The target is a Pseudomonadota protein from the group of lactoylglutathione lyase and related lyases.

Target sequence: MAIVGSSLISPKGIFMFSHVMVGADDIDRAKVFYDALFQAIGGKPSFTDDRGRLIYMHDGALFMVTRPIDGQSASCANGGTIGFTMASPEQTDAWHAAGVAAGGTPCEDPPGIREASFGKLYLAYLRDPYGNKLCALHRFG

Starting minibinder: GKTLEELLAGLSSNELNDVEFAIMLANETKTREGKKKLFKDMLEYFKDSNVYDAIEVLEKQYLQ

Modelled complex:
Amino acid sequence: MAIVGSSLISPKGIFMFSHVMVGADDIDRAKVFYDALFQAIGGKPSFTDDRGRLIYMHDGALFMVTRPIDGQSASCANGGTIGFTMASPEQTDAWHAAGVAAGGTPCEDPPGIREASFGKLYLAYLRDPYGNKLCALHRFG
Amino acid sequence: GKTLEELLAGLSSNELNDVEFAIMLANETKTREGKKKLFKDMLEYFKDSNVYDAIEVLEKQYLQ
Repeated sequence: MAIVGSSLISPKGIFMFSHVMVGADDIDRAKVFYDALFQAIGGKPSFTDDRGRLIYMHDGALFMVTRPIDGQSASCANGGTIGFTMASPEQTDAWHAAGVAAGGTPCEDPPGIREASFGKLYLAYLRDPYGNKLCALHRFG
Repeated sequence: GKTLEELLAGLSSNELNDVEFAIMLANETKTREGKKKLFKDMLEYFKDSNVYDAIEVLEKQYLQ
């Protein structure tokens, strides 16, 4: 079998994260939530790899969901947050509403403007069904 | 048909990332049957994307 090396793909601007992966105890429940979240922002429902992981490729990033390989319950990192870039306040609101409707839990302040030292932001926060904290962030420009 | 290099030359940065993710997933998939399923699912996932033809070439390279 021929192996295609990374030298055949020479992307400009190397991203620090090759992917993000979160754990879920019930992959079918996680698929309901994350499919809704990604579709609300113009993404696609996941496919599942041979290890049963959910695969989302959106806006040049890779996000995955897996049952923990050790067979124990999934957990979230207390203090961890995964940020998603949003194209507009409207997309941010759609993301948040879709996540709540699909089994996520609102957290932090409701969707809205936040003034920060580095600029004006529109933020929304959710926890997924397994407690992972998610942030949608739109930077006004 | 076009070579992989020719197909990649026309892709955006985000599209090149998608191809790179496809390569990563294919390399992690150890069985031929797993690779077949992976590429079937990726071709459907990218059916309306500019990366489709690149994924198709990769499929042939990984499953030859």

All structures and binding outcomes here are computed predictions, not measurements.

## Mutant 1: L25W/Y62F

I'd call L25W/Y62F a heavy loser for predicted binding. In binder helix 2, Leu25 rests on the target's Ile55, and tryptophan also reaches Asp49, Leu62 and Met64. Binder position 62 only grazes the target either way. The binder's Glu28 loses its salt bridge to target Arg53, and its Leu8 and Glu20 leave target Ile9, so the bulky ring may displace the binder. The starting design remains the baseline.

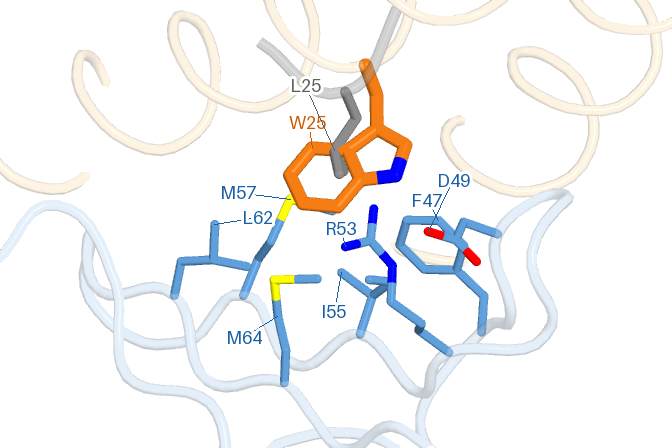
L25W, with the old side chain gray, the new one orange, and target residues including Asp49, Ile55 and Leu62 blue. Only one of the repeated predictions is pictured each time, with dashes for its possible hydrogen bonds; the text follows the consensus of the predictions, so the two can differ.

## Mutant 2: E20D/K37I

The E20D/K37I variant is expected to lose affinity. The shorter Asp20 gives up the binder's contact there with target Ile9. In helix 3, Ile37 lacks lysine's hydrogen bond to the backbone of target Thr48, and the binder's Leu38 leaves target Phe47. Either change could be responsible.

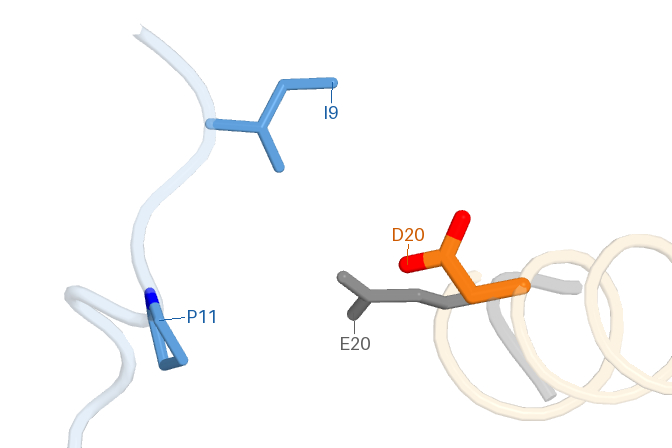
E20D beside target Ile9 and Pro11.

## Mutant 3: F21V

Seemingly, the F21V variant's modelled affinity is higher than the baseline's. Phe21, in binder helix 2, touches target Met57, Gly60, Ala61 and Leu62, while valine keeps just the hydrophobic strand residues Met57 and Leu62. Some neighboring contacts go, but the binder's Asp18 gains a hydrogen bond to the backbone of target Gly60, and its Leu25 reaches target Met57. The smaller side chain probably lets the helix settle better. F21V joins the baseline.

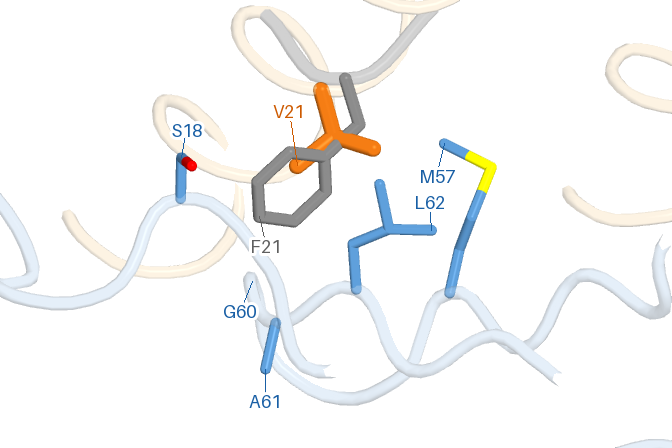
F21V with target Met57, Gly60, Ala61 and Leu62.

## Mutant 4: N14D/D41N

Here's what N14D/D41N does to this binder: it sharply lowers predicted affinity. The binder's Asp14 puts a negative charge beside target Asp59, a likely repulsion. Its Asn41 bonds to the backbone of target Thr48, but its Lys37 stops doing so, and the newly won contacts of its Asp18 and Leu25 disappear. The blame cannot be divided between the changes.

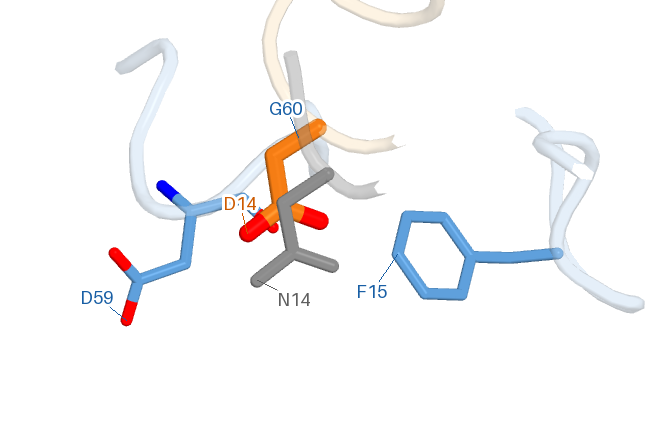
N14D near target Phe15, Asp59 and Gly60.

## Mutant 5: D53A

I'd call D53A neutral for predicted binding. Neither side chain at this helix 4 position holds a lasting contact with the target, which presumably makes the charge dispensable. The baseline keeps Asp53.

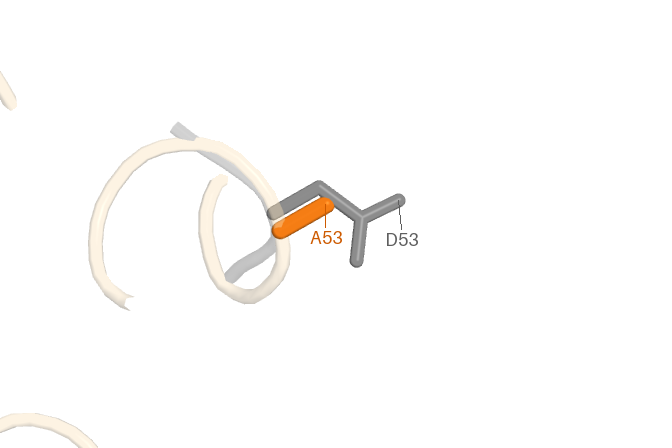
D53A, with no target residue near enough to draw.

## Mutant 6: L7I/N14L

The L7I/N14L variant is expected to keep roughly the baseline's affinity. Binder position 7, in helix 1, stays off the interface, and Leu14 lies against target Asp59 as asparagine did. Position 14 apparently need not be polar. This mutant is not carried forward.

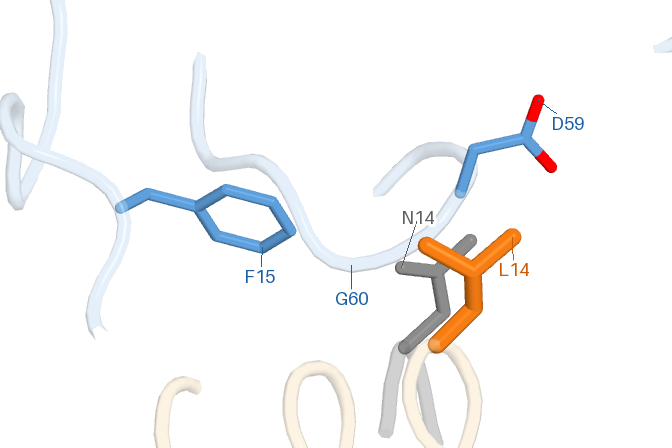
N14L near target Phe15, Asp59 and Gly60.

## Mutant 7: N17Y/V21M/Q61L

The N17Y/V21M/Q61L variant's computed affinity seems far lower than the baseline's. The binder's Tyr17 adds hydrogen bonds to the backbone of target Ile14 and Phe15. However, its Met21 trades target Met57 for Ser18, and its Leu61, in helix 4, loses glutamine's contact with target Ile3. The lost packing may outweigh the new bonds.

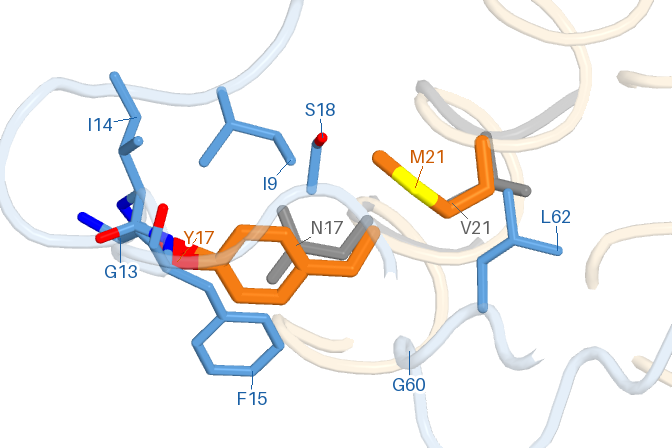
N17Y/V21M with target Ile14, Phe15, Ser18 and Leu62.

## Mutant 8: N14W/E20D/Y62N

Here's what N14W/E20D/Y62N does: it lowers predicted affinity. The binder's Trp14 only brushes target Asp59, where asparagine sat more firmly, perhaps because the ring fits poorly. Its Asp20 meets target Lys12, while position 62 remains out of contact. Binder Tyr45 also shifts its hydrogen bond from the backbone of target Met57 to that of Lys44.

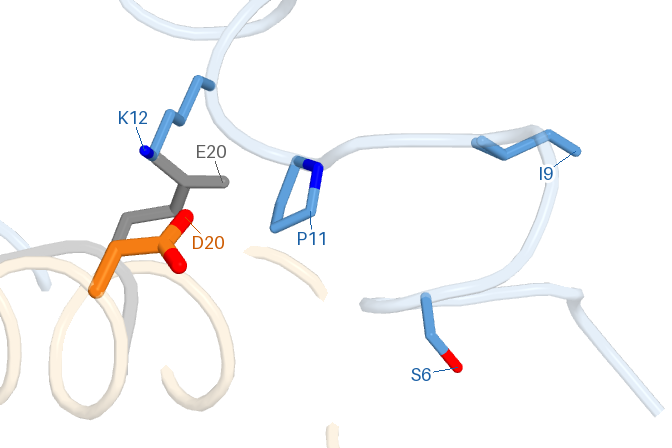
E20D with target Ile9, Pro11 and Lys12.

## Mutant 9: L25V

I'd call L25V a loser for modelled binding. The binder's Leu25 covers target Ile55 and Met57, whereas valine merely skims Leu62. Since this change comes alone, the inference is fairly direct: valine is hydrophobic but too short to reach this strand.

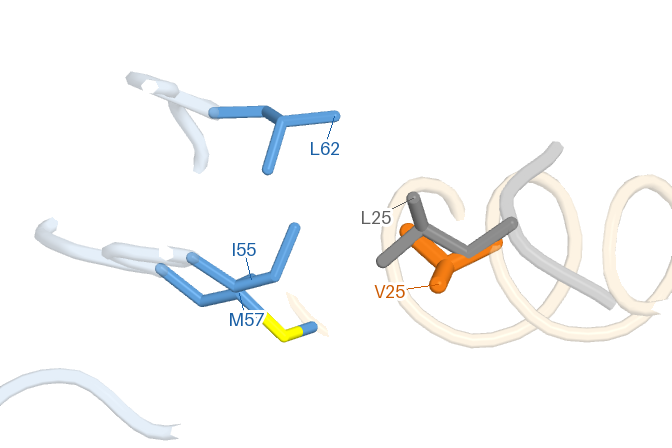
L25V with target Ile55, Met57 and Leu62.

## Mutant 10: D18E/I23K/F46Y

The D18E/I23K/F46Y variant is predicted to lose a great deal of affinity. The binder's Glu18 still bonds to target Gly60, and its Tyr46 still meets target Met57. Lys23 gives up isoleucine's faint contact with target Val4, and binder Leu25 slips off target Met57. These modest differences do not explain so large a drop.

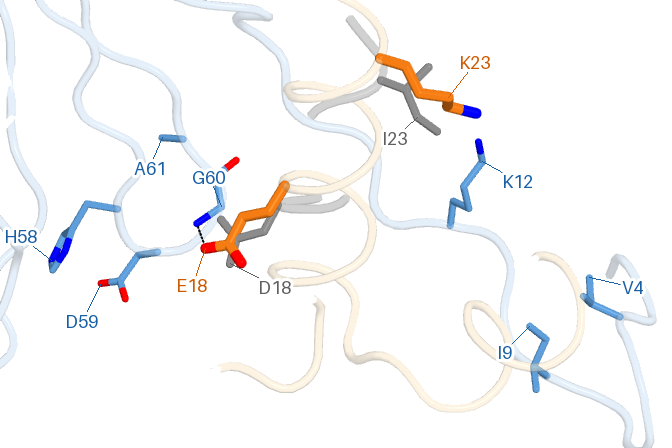
D18E/I23K with target Val4, Ile9, Asp59 and Gly60.

## Mutant 11: L8S/N17V/E20F

Seemingly, predicted affinity for L8S/N17V/E20F is far below the baseline's. Beforehand, binder Leu8 has no stable target contact, Asn17 lies against target Phe15 and Gly60, and Glu20 grazes target Ile9. The mutant cannot be placed reliably on the target, so its contacts offer no explanation.

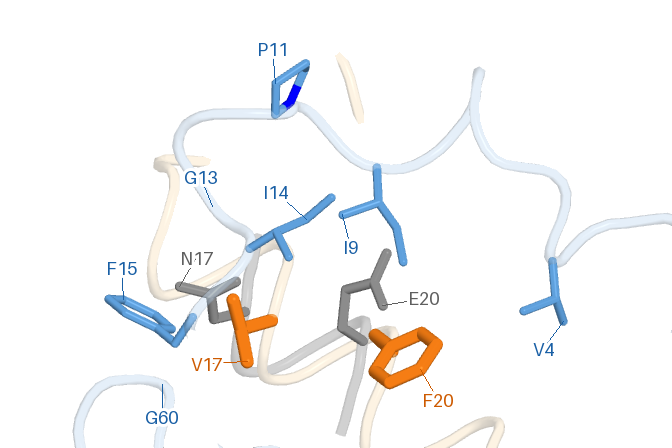
N17V/E20F with target Ile9, Phe15 and Gly60.

## Mutant 12: S13N/V19A/L38Q

Here's what S13N/V19A/L38Q does to the binder: it greatly lowers computed affinity. Binder positions 13 and 19 make glancing contacts at most. Leu38, in helix 3, sits against target Phe47, and polar glutamine scarcely engages that ring. The binder also loses its Lys37 hydrogen bond, and its Leu25 and Met42 leave target Met57. Weakened hydrophobic packing is plausible, though L38Q is not tested alone.

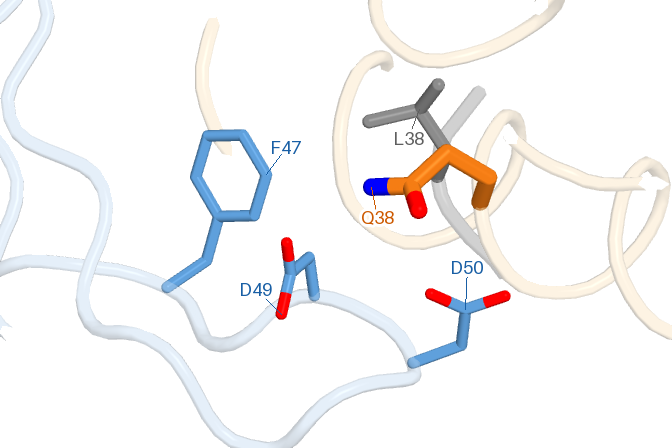
L38Q with target Phe47, Asp49 and Asp50.

## Mutant 13: N17D/E20A/V21A

I'd call N17D/E20A/V21A a loser by a wide margin for predicted binding. Each change in helix 2 sheds something: Asp17 loses target Phe15, Ala20 the light touch on target Ile9, and Ala21 target Met57. Gains elsewhere apparently cannot replace this nonpolar contact.

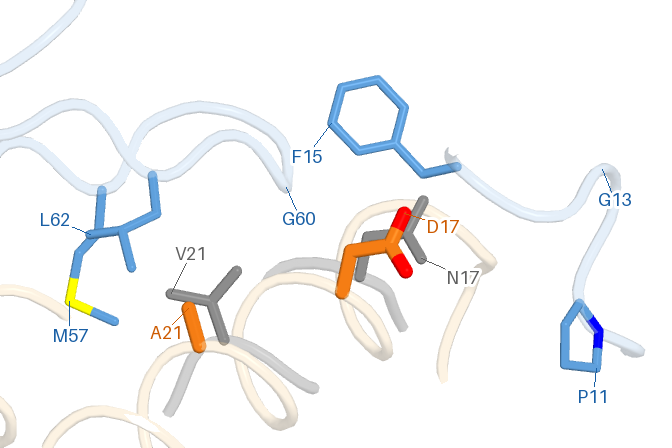
N17D/V21A with target Phe15, Met57, Gly60 and Leu62.

## Mutant 14: N14L/E20R

The N14L/E20R variant is expected to gain affinity. Where binder Glu20 hardly reached target Ile9, the longer arginine lies along Ile9, Lys12 and Gly13 and hydrogen bonds to the backbone of Ser10 and Lys12. Its guanidinium group suits a loop's exposed carbonyls. Binder Leu14 adds contact with target Phe15, and binder Asn17 bonds to target Ile14. Because N14L was neutral alongside L7I, arginine is the likelier contributor, although it is not isolated. Both changes enter the baseline.

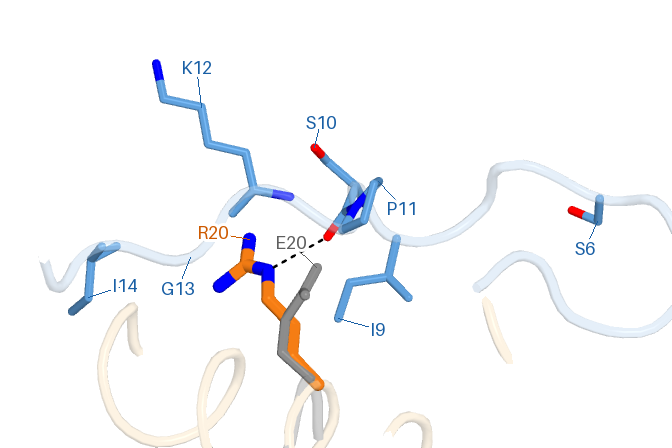
E20R with target Ile9, Ser10, Lys12 and Gly13.

## Mutant 15: I23H/K37H/L58N

The I23H/K37H/L58N variant's modelled affinity appears far lower than the baseline's. None of the new side chains holds onto the target. The bond from binder Lys37 to target Thr48 goes, as does the packing of binder Arg20 against target Lys12. Replacing the hydrophobic Ile23 and Leu58 might also unsettle the binder's own helices.

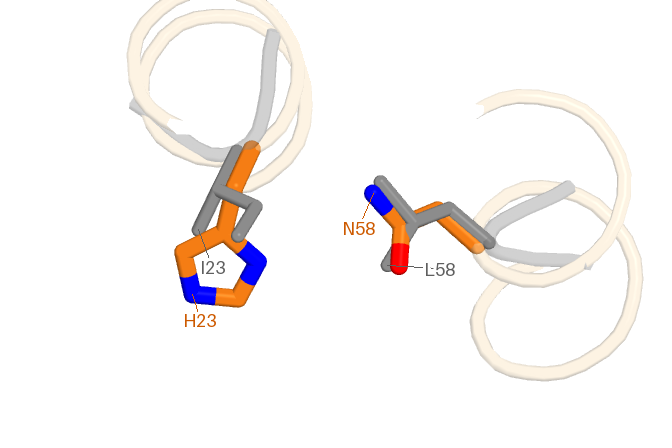
I23H/L58N, with the old binder laid onto the new pose and no target residue near enough to draw.

## Mutant 16: N17Q/D41G/Q61M

Here's what N17Q/D41G/Q61M does: it raises predicted affinity. The binder's Gln17 keeps asparagine's packing and its hydrogen bond to target Ile14, though not the one to Gly60. Gly41 largely releases target Phe47, and Met61 touches target Ile3 in place of Val4. Binder Lys37 moves its bond from target Thr48 to Asp49, and binder Leu25 adds target Leu62. The gain may reflect this overall resettling, with no single change to credit. All three join the baseline.

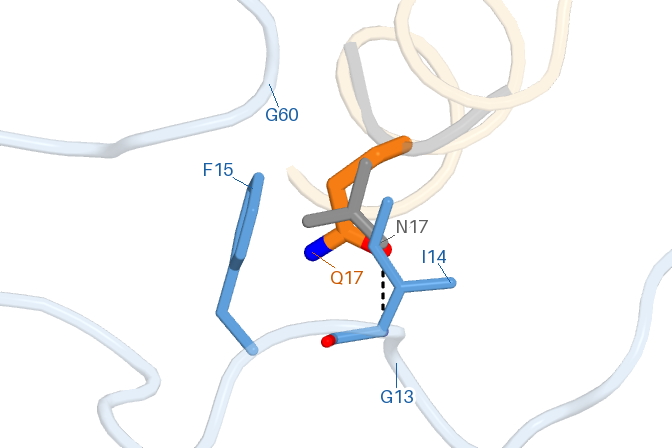
N17Q with target Ile14, Phe15 and Gly60.

## Mutant 17: Q17L

I'd call Q17L a loser for predicted binding. Leucine still touches target Phe15 and Gly60 and adds Pro11, but loses both the packing and the backbone hydrogen bond with Ile14. This suggests that glutamine's amide matters here, and the baseline keeps it.

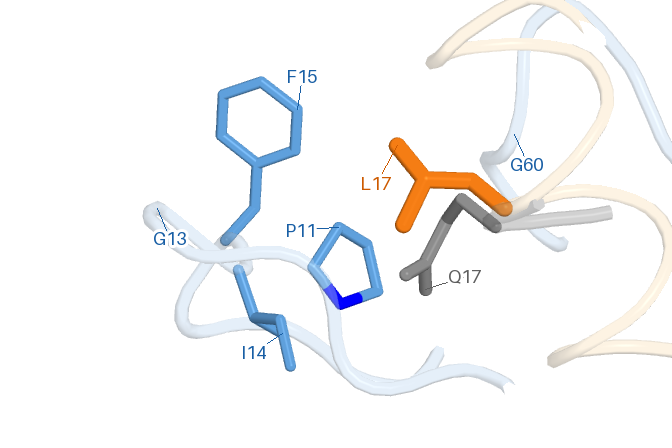
Q17L with target Pro11, Ile14, Phe15 and Gly60.

## What the predictions favor

The best design carries N14L/N17Q/E20R/F21V/D41G/Q61M and is predicted to bind far better than the start, through a confidently modelled interface.

Final sequence: GKTLEELLAGLSSLELQDVRVAIMLANETKTREGKKKLFKGMLEYFKDSNVYDAIEVLEKMYLQ

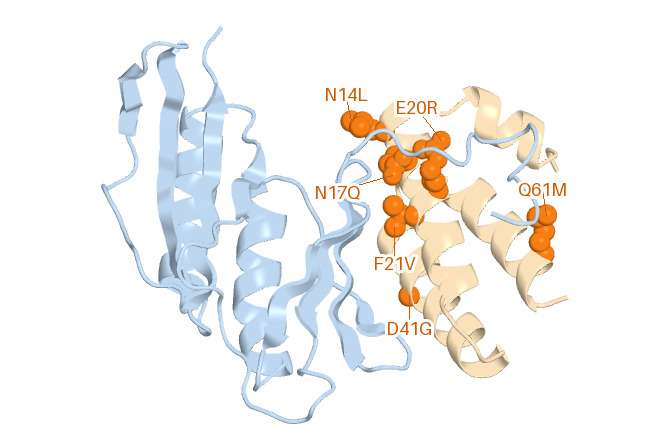
The whole final complex, with the target pale blue, the binder pale orange and side chains that differ from the start as orange spheres.

The predictions favor a hydrophobic center of carefully matched size. On binder helix 2, compact Val21 and longer Leu25 together cover target Ile55, Met57 and Leu62. On helix 3, Leu38, Met42, Tyr45 and Phe46 cover the patch formed by target Phe47 and Met57.

Around that center, they favor polar side chains that reach the target's backbone: binder Gln17 to target Ile14, Asp18 to Gly60, Arg20 to Ser10 and Lys37 to Asp49. Binder Glu28 adds a salt bridge to target Arg53, and uncharged leucine suits binder position 14 beside target Asp59.

The clearest things to avoid in the binder, each shown by a single change, are phenylalanine at 21, valine at 25 and leucine at 17. Combined changes argue, less firmly, against negative charge at 14, alanine or methionine at 21, tryptophan at 25, a polar residue at 38, and replacing Lys37.